Interviewer: What is the target?

Designer: ArdR, a bacterial antirestriction protein. The site is a charged helical face and the strand and loop beside it.

Interviewer: Its sequence is: MDKIIKLNKLIKIAERWRKVNKEYEAGVVLIWGSKAYGWKDQLRDPHQERPGAIAVDAAGQVFEAQGGDDYNGAKCWIRMKDSGVVN

The starting antibody Fv, with heavy (HC) and light (LC) chains each numbered sequentially, is: VH: QVQLVQSGAEVKKPGASVKVSCKASGYTFTKYDMHWVRQAPGQRLEWMGDINPKKIYTGYNQKFKGRVTITRDTSASTAYMELSSLRSEDTAVYYCARDYYGVLGSWGQGTLVTVSS VL: DIVMTQSPLSLPVTPGEPASISCRSRQSLVLFGGVNYLAWYLQKPGQSPQLLIYKGTERFSGVPDRFSGSGSGTDFTLKISRVEAEDVGVYYCFQFAEEPDTFGGGTKLEIK

Folding the sequences together gives this model.
Amino acid sequence: MDKIIKLNKLIKIAERWRKVNKEYEAGVVLIWGSKAYGWKDQLRDPHQERPGAIAVDAAGQVFEAQGGDDYNGAKCWIRMKDSGVVN
Amino acid sequence: QVQLVQSGAEVKKPGASVKVSCKASGYTFTKYDMHWVRQAPGQRLEWMGDINPKKIYTGYNQKFKGRVTITRDTSASTAYMELSSLRSEDTAVYYCARDYYGVLGSWGQGTLVTVSS
Amino acid sequence: DIVMTQSPLSLPVTPGEPASISCRSRQSLVLFGGVNYLAWYLQKPGQSPQLLIYKGTERFSGVPDRFSGSGSGTDFTLKISRVEAEDVGVYYCFQFAEEPDTFGGGTKLEIK
Repeated sequence: MDKIIKLNKLIKIAERWRKVNKEYEAGVVLIWGSKAYGWKDQLRDPHQERPGAIAVDAAGQVFEAQGGDDYNGAKCWIRMKDSGVVN
Repeated sequence: QVQLVQSGAEVKKPGASVKVSCKASGYTFTKYDMHWVRQAPGQRLEWMGDINPKKIYTGYNQKFKGRVTITRDTSASTAYMELSSLRSEDTAVYYCARDYYGVLGSWGQGTLVTVSS
Repeated sequence: DIVMTQSPLSLPVTPGEPASISCRSRQSLVLFGGVNYLAWYLQKPGQSPQLLIYKGTERFSGVPDRFSGSGSGTDFTLKISRVEAEDVGVYYCFQFAEEPDTFGGGTKLEIK
């Protein structure tokens, strides 16, 4: 339950950002905490992001930057698994 | 052309629940989020929450913590807001409003809910 | 919650003269892209609110050009260059930068 609620909140944050910035129809929205802080044309360059940063693509898939540290950036993007489907 | 028609005024006793409906027309219901806002007499507007009618995920104002449930029926192009454990402070006009790029676009006519002993 | 403070509370105006309404947020309403997550609404007597200004400065479709929004970050202003009788009502600022979305306390514009 907590993980599904967290994923839905992240998707909602990204969708609201895209509604305001409607020229950005593809790529990923970057989120830290509960705030959209950036956008990339595709999921790439995890070392530019802090471990724990979130990326949400246009299809609503959620990724977390993992590994590394705040100085060197993250090592990879890991898809956060949808353990339940929210219609 | 967008129309949001809400259910009629209601009078409730404290502790009861109320469910307000908002029937949408003039657009594809599932393409736009629906927001709920209330206004107590002489008070500012207060955002209660919203729903994405296609994916059914919701956001709620924590002020209402657990008392508000927002739902929808896509076959009827209708959104619902249910407020439980009513108190006299919940006397207000309740509005639905269709999303406009993250804000409140077209509004329903409002539904007065009166909570009195 | 982001607290929104409006001034003045009441604004009596002579028809044909300008009006200015201030909105202040406790936190910056600017997110990535430099966009201000602020809107202005008018609630005319006996009516539902209507959107006037989107993203701080963009007039909504059908809103007369005598309405203009300005400001950035935490301080925003709605101006009416020449007030008309149909402009009476309560004006609200609204932030959508952070959930829950919040409104200002309102500014009642009246013809004196």

How do they meet?

Designer: Acidic binder residues pair with target K12, R16 and K19, while LC aromatics cover target W17 and V20. All structures and binding effects here are computed predictions, not measurements.

Interviewer: In the first trial, how would binding shift with HC K54->R + HC Y101->Q + LC F96->L?

Designer: It is predicted to hardly shift, so the start remains our baseline, the running best. HC 54 makes no steady contact either way. HC Q101 keeps target K22 but loses K19, and LC L96 only grazes target V20. A new hydrogen bond from LC K55 to that valine's backbone may compensate.

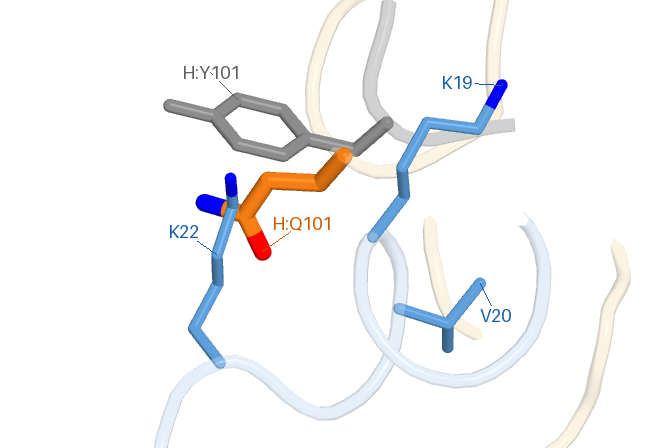
HC Y101->Q, old side chain gray and new orange, with target K19, V20 and K22 in blue. The close-ups each come from a single predicted structure, whose polar contacts are dashed; the description keeps to bonds found in a majority of the models.

Interviewer: Is binding gained or reduced with LC G33->P?

Designer: Gained, by a large predicted margin, making this the baseline. The CDR-L1 glycine has no lasting contact, whereas proline rests against target Y24, as LC F32 now does too. Proline may also stiffen the loop.

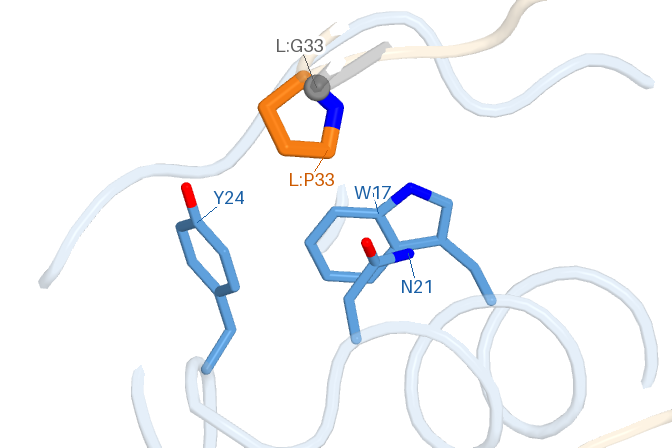
LC G33->P with target W17, N21 and Y24.

Interviewer: Will the target be bound less tightly after LC Y37->L?

Designer: Yes, far less tightly, the prediction says. The tyrosine covers target V20 and hydrogen-bonds to N21. Leucine's side chain cannot make that bond, and no reliable complex emerges.

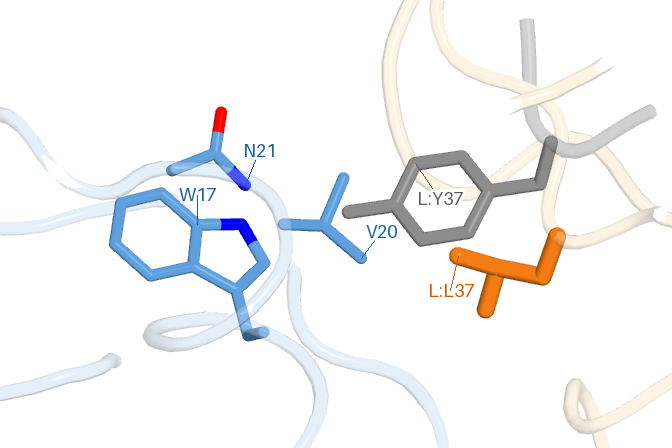
LC Y37->L with target W17, V20 and N21.

Interviewer: How would binding shift with LC F32->L + LC Y54->L + LC D101->I?

Designer: It is expected to weaken sharply, and the binder's placement becomes uncertain. In the baseline, LC F32 nestles among target W17, Y24, Y37, G38 and W39, LC D101 pairs with target R16, and framework LC Y54 is peripheral. This trial cannot apportion the loss.

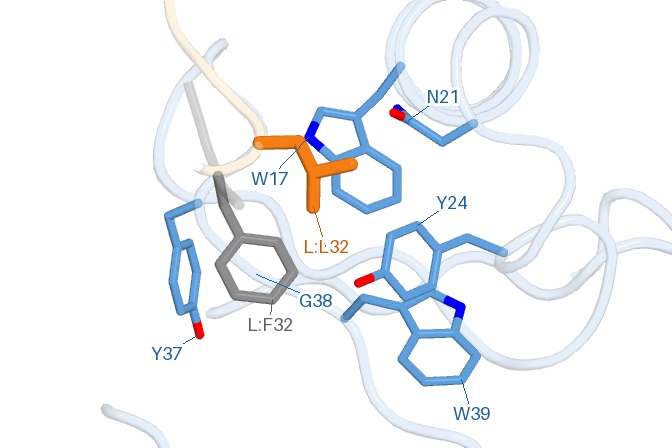
LC F32->L with target W17, Y24, Y37, G38 and W39.

Interviewer: Is binding gained or reduced with LC P33->I?

Designer: Reduced, as modelled. Isoleucine meets target W17 instead of Y24, and LC F32 loses its Y24 contact and backbone hydrogen bond to W17. Despite gains elsewhere, proline seems to position this loop better.

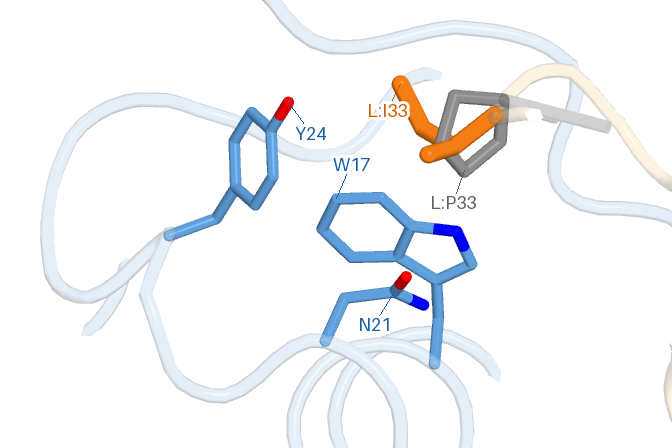
LC P33->I with target W17, N21 and Y24.

Interviewer: Will the target be bound less tightly after HC D33->I + HC K55->F + LC P33->S?

Designer: Yes, much less tightly in prediction, with no dependable arrangement. The changes remove HC D33's salt bridge to target K19, HC K55's to target E15, and the proline against target Y24. Any could matter.

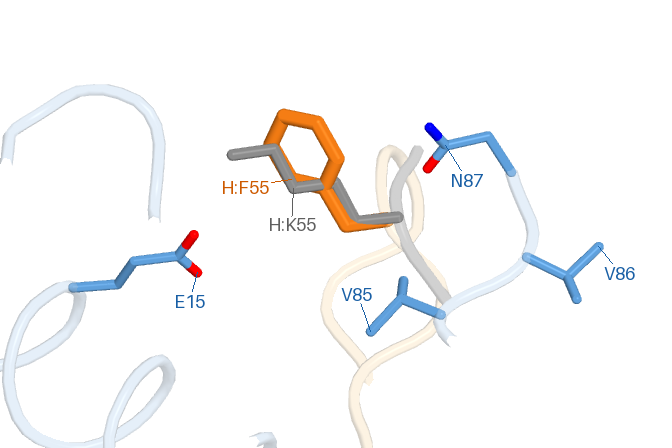
HC K55->F overlaid on the earlier pose, with target E15, V85, V86 and N87.

Interviewer: How would binding shift with LC F96->Q?

Designer: It is predicted to weaken. This CDR-L3 position trades packing against target V20 for a backbone hydrogen bond with R16, apparently a poor substitute for nonpolar contact.

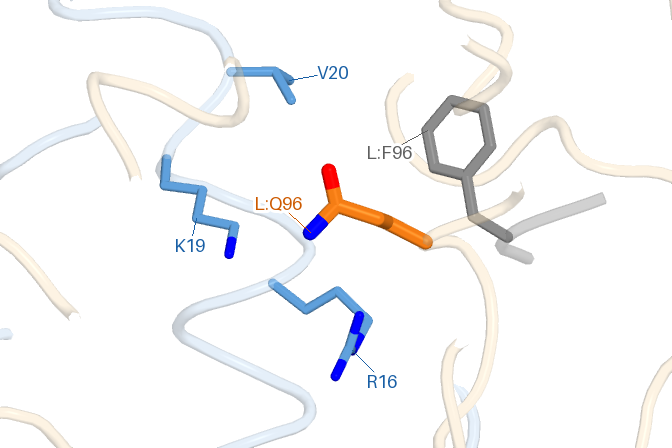
LC F96->Q with target R16, K19 and V20.

Interviewer: Is binding gained or reduced with HC D50->K + LC F32->I + LC F96->Y?

Designer: Greatly reduced, computationally, leaving no trustworthy structure. HC D50 pairs with target K12, which lysine could repel. LC 32 also loses its ring beside target W17, while LC 96 adds a hydroxyl near target V20. Their effects are inseparable here.

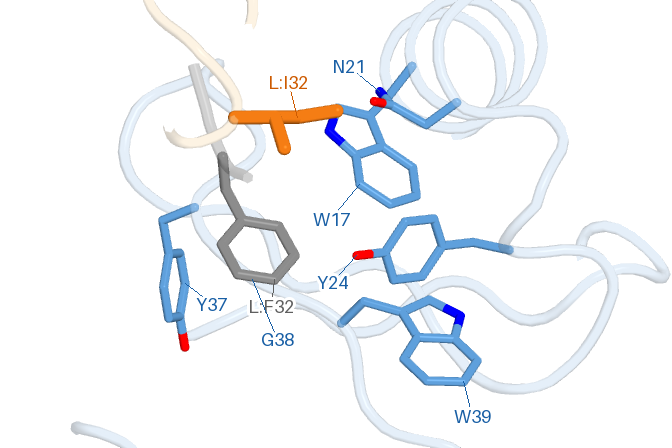
LC F32->I overlaid on the earlier pose, with target W17, Y24, Y37 and W39.

Interviewer: Will the target be bound less tightly after HC I56->D + LC V35->L + LC Y54->R?

Designer: Yes, predicted binding is far weaker, with the docking unresolved. In the baseline, HC I56 has no stable contact, and both LC residues merely brush target V20 and its neighbours. The contacts don't explain this result.

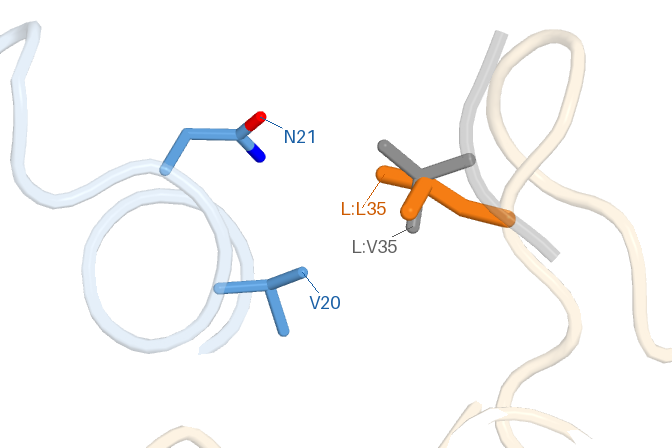
LC V35->L with target V20 and N21.

Interviewer: How would binding shift with HC Y101->H + LC F96->Y + LC D101->Q?

Designer: It is expected to weaken. LC Y96 retains target V20, but HC H101 loses target K19 and LC Q101 gives up the salt bridge to target R16. LC E99 picks up that arginine, seemingly without making up the difference.

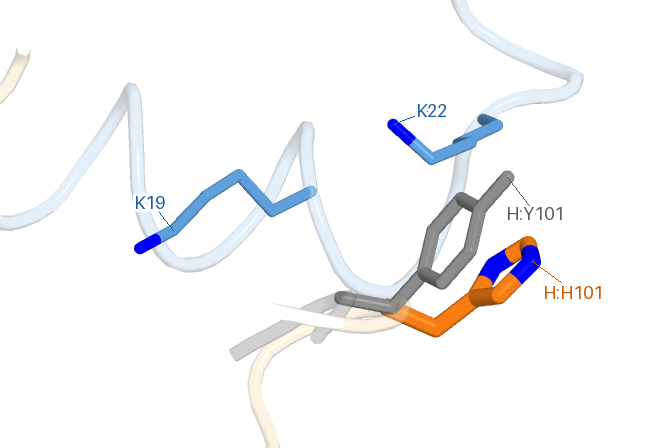
HC Y101->H with target K19 and K22.

Interviewer: Is binding gained or reduced with LC A97->Y?

Designer: Gained, as modelled, and this becomes the baseline. Alanine has no steady partner, while tyrosine reaches from CDR-L3 to target K35 on the strand. Its ring plausibly suits the lysine's hydrocarbon stem.

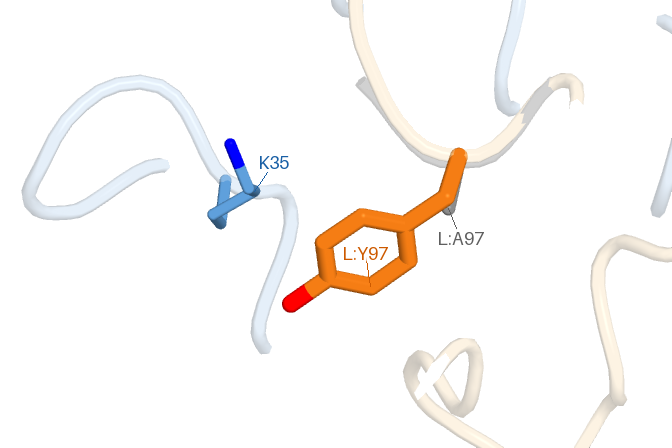
LC A97->Y with target K35.

Interviewer: Will the target be bound less tightly after HC K55->R + HC D99->T + LC Y37->G?

Designer: Yes, far less tightly by prediction, with no settled placement. Arginine keeps the charge facing target E15, but threonine removes a salt bridge to target K19, and glycine removes the side chain meeting target V20 and N21.

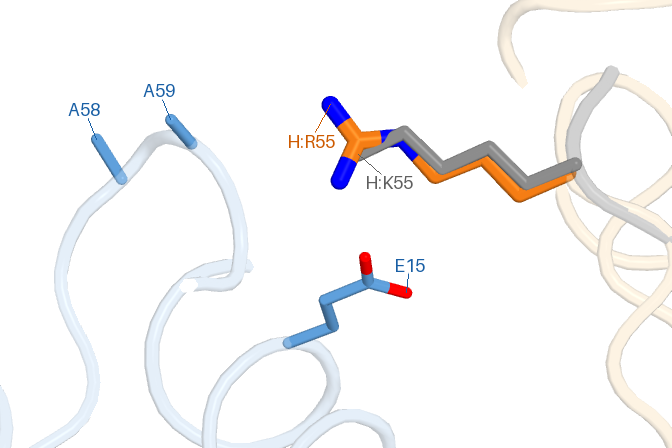
HC K55->R overlaid on the earlier pose, with target E15, A58 and A59.

Interviewer: How would binding shift with LC Y37->T?

Designer: It is predicted to weaken greatly, and the complex is again uncertain. Threonine has a hydroxyl but is probably too short to span target V20 and N21. Alongside leucine's result, this suggests that tyrosine's reach matters.

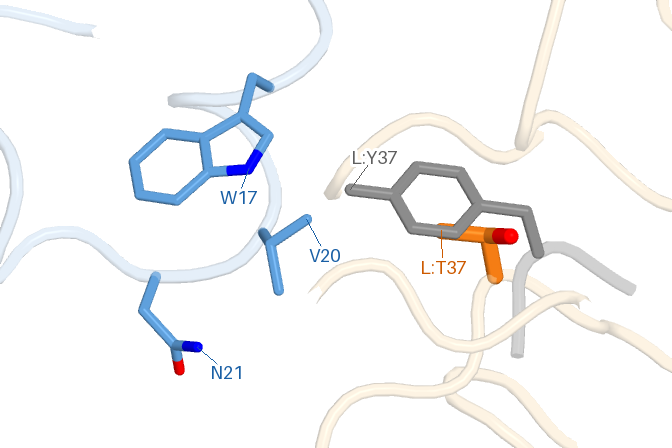
LC Y37->T with target W17, V20 and N21.

Interviewer: Is binding gained or reduced with LC F32->L alone?

Designer: Reduced, steeply, in the prediction. Phenylalanine touches target W17, Y24, Y37 and G38. Leucine keeps only G38 and loses the backbone hydrogen bond to W17. This aromatic patch apparently needs a ring, and this change alone could account for the loss in its earlier combination.

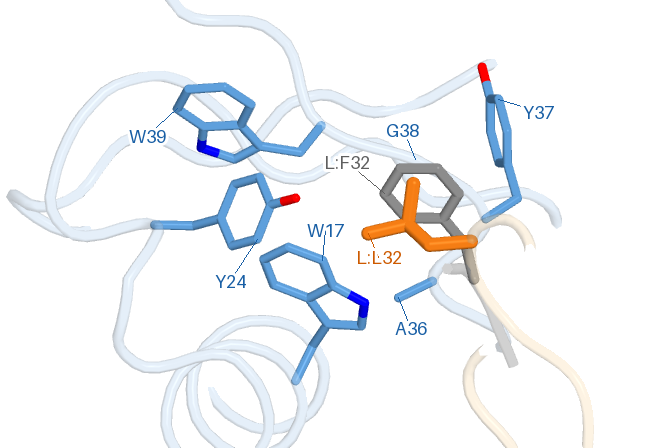
LC F32->L with target W17, Y24, Y37 and G38.

Interviewer: Will the target be bound less tightly after HC G59->W + LC L31->I + LC F96->L?

Designer: No, more tightly, as computed, so all three join the baseline. Where glycine skims target K12, HC W59 lies across K12, E15 and R16. LC I31 adds target A36 to K35, LC L96 eases off target V20, and HC D50 switches from target K12 to K19. Tryptophan's broad surface may drive the gain, but no trial isolates it.

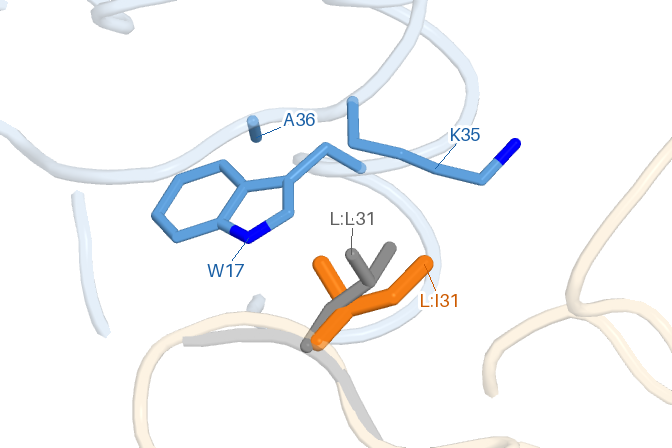
LC L31->I with target W17, K35 and A36.

Interviewer: How would binding shift with LC L96->E?

Designer: It is expected to weaken sharply, although a salt bridge to target R16 replaces light contact with R16 and V20. As with glutamine, stripping water from a polar group here may cost more than its bond repays.

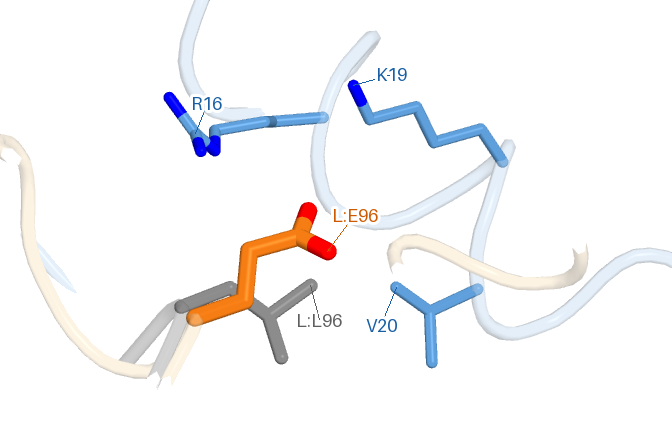
LC L96->E with target R16, K19 and V20.

Interviewer: Which design is best overall?

Designer: The one carrying HC G59->W + LC L31->I + LC G33->P + LC F96->L + LC A97->Y. It has a confidently modelled interface and far better predicted binding than the start: VH: QVQLVQSGAEVKKPGASVKVSCKASGYTFTKYDMHWVRQAPGQRLEWMGDINPKKIYTWYNQKFKGRVTITRDTSASTAYMELSSLRSEDTAVYYCARDYYGVLGSWGQGTLVTVSS VL: DIVMTQSPLSLPVTPGEPASISCRSRQSLVIFPGVNYLAWYLQKPGQSPQLLIYKGTERFSGVPDRFSGSGSGTDFTLKISRVEAEDVGVYYCFQLYEEPDTFGGGTKLEIK

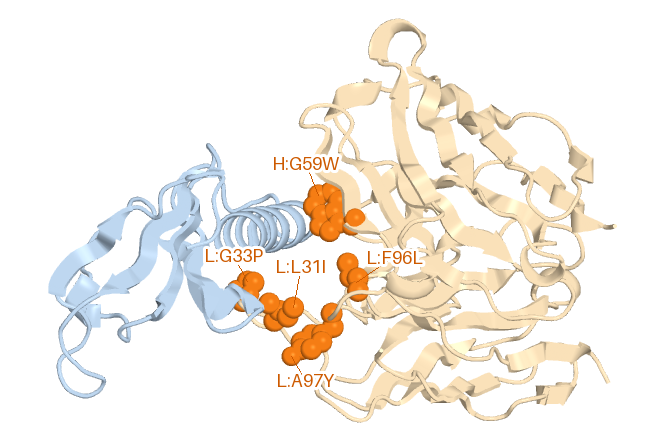
The final complex, target pale blue and binder pale orange, with changed side chains as orange spheres.

Interviewer: What does this target want from a binder?

Designer: The predictions favor phenylalanine at LC 32 against target W17, proline at LC 33 against target Y24, tyrosine at LC 37 across target V20 and N21, and tyrosine at LC 97 against target K35.

With support only from combined changes, they also favor tryptophan at HC 59 along the helix and complementary charges: acids at HC 33, 50 and 99 around target K19, an acid at LC 101 for target R16, and a base at HC 55 for target E15.

They argue against shrinking LC F32 or LC Y37, replacing LC P33, or putting glutamine or glutamate at LC 96, where a nonpolar side chain fares better even without a new bond.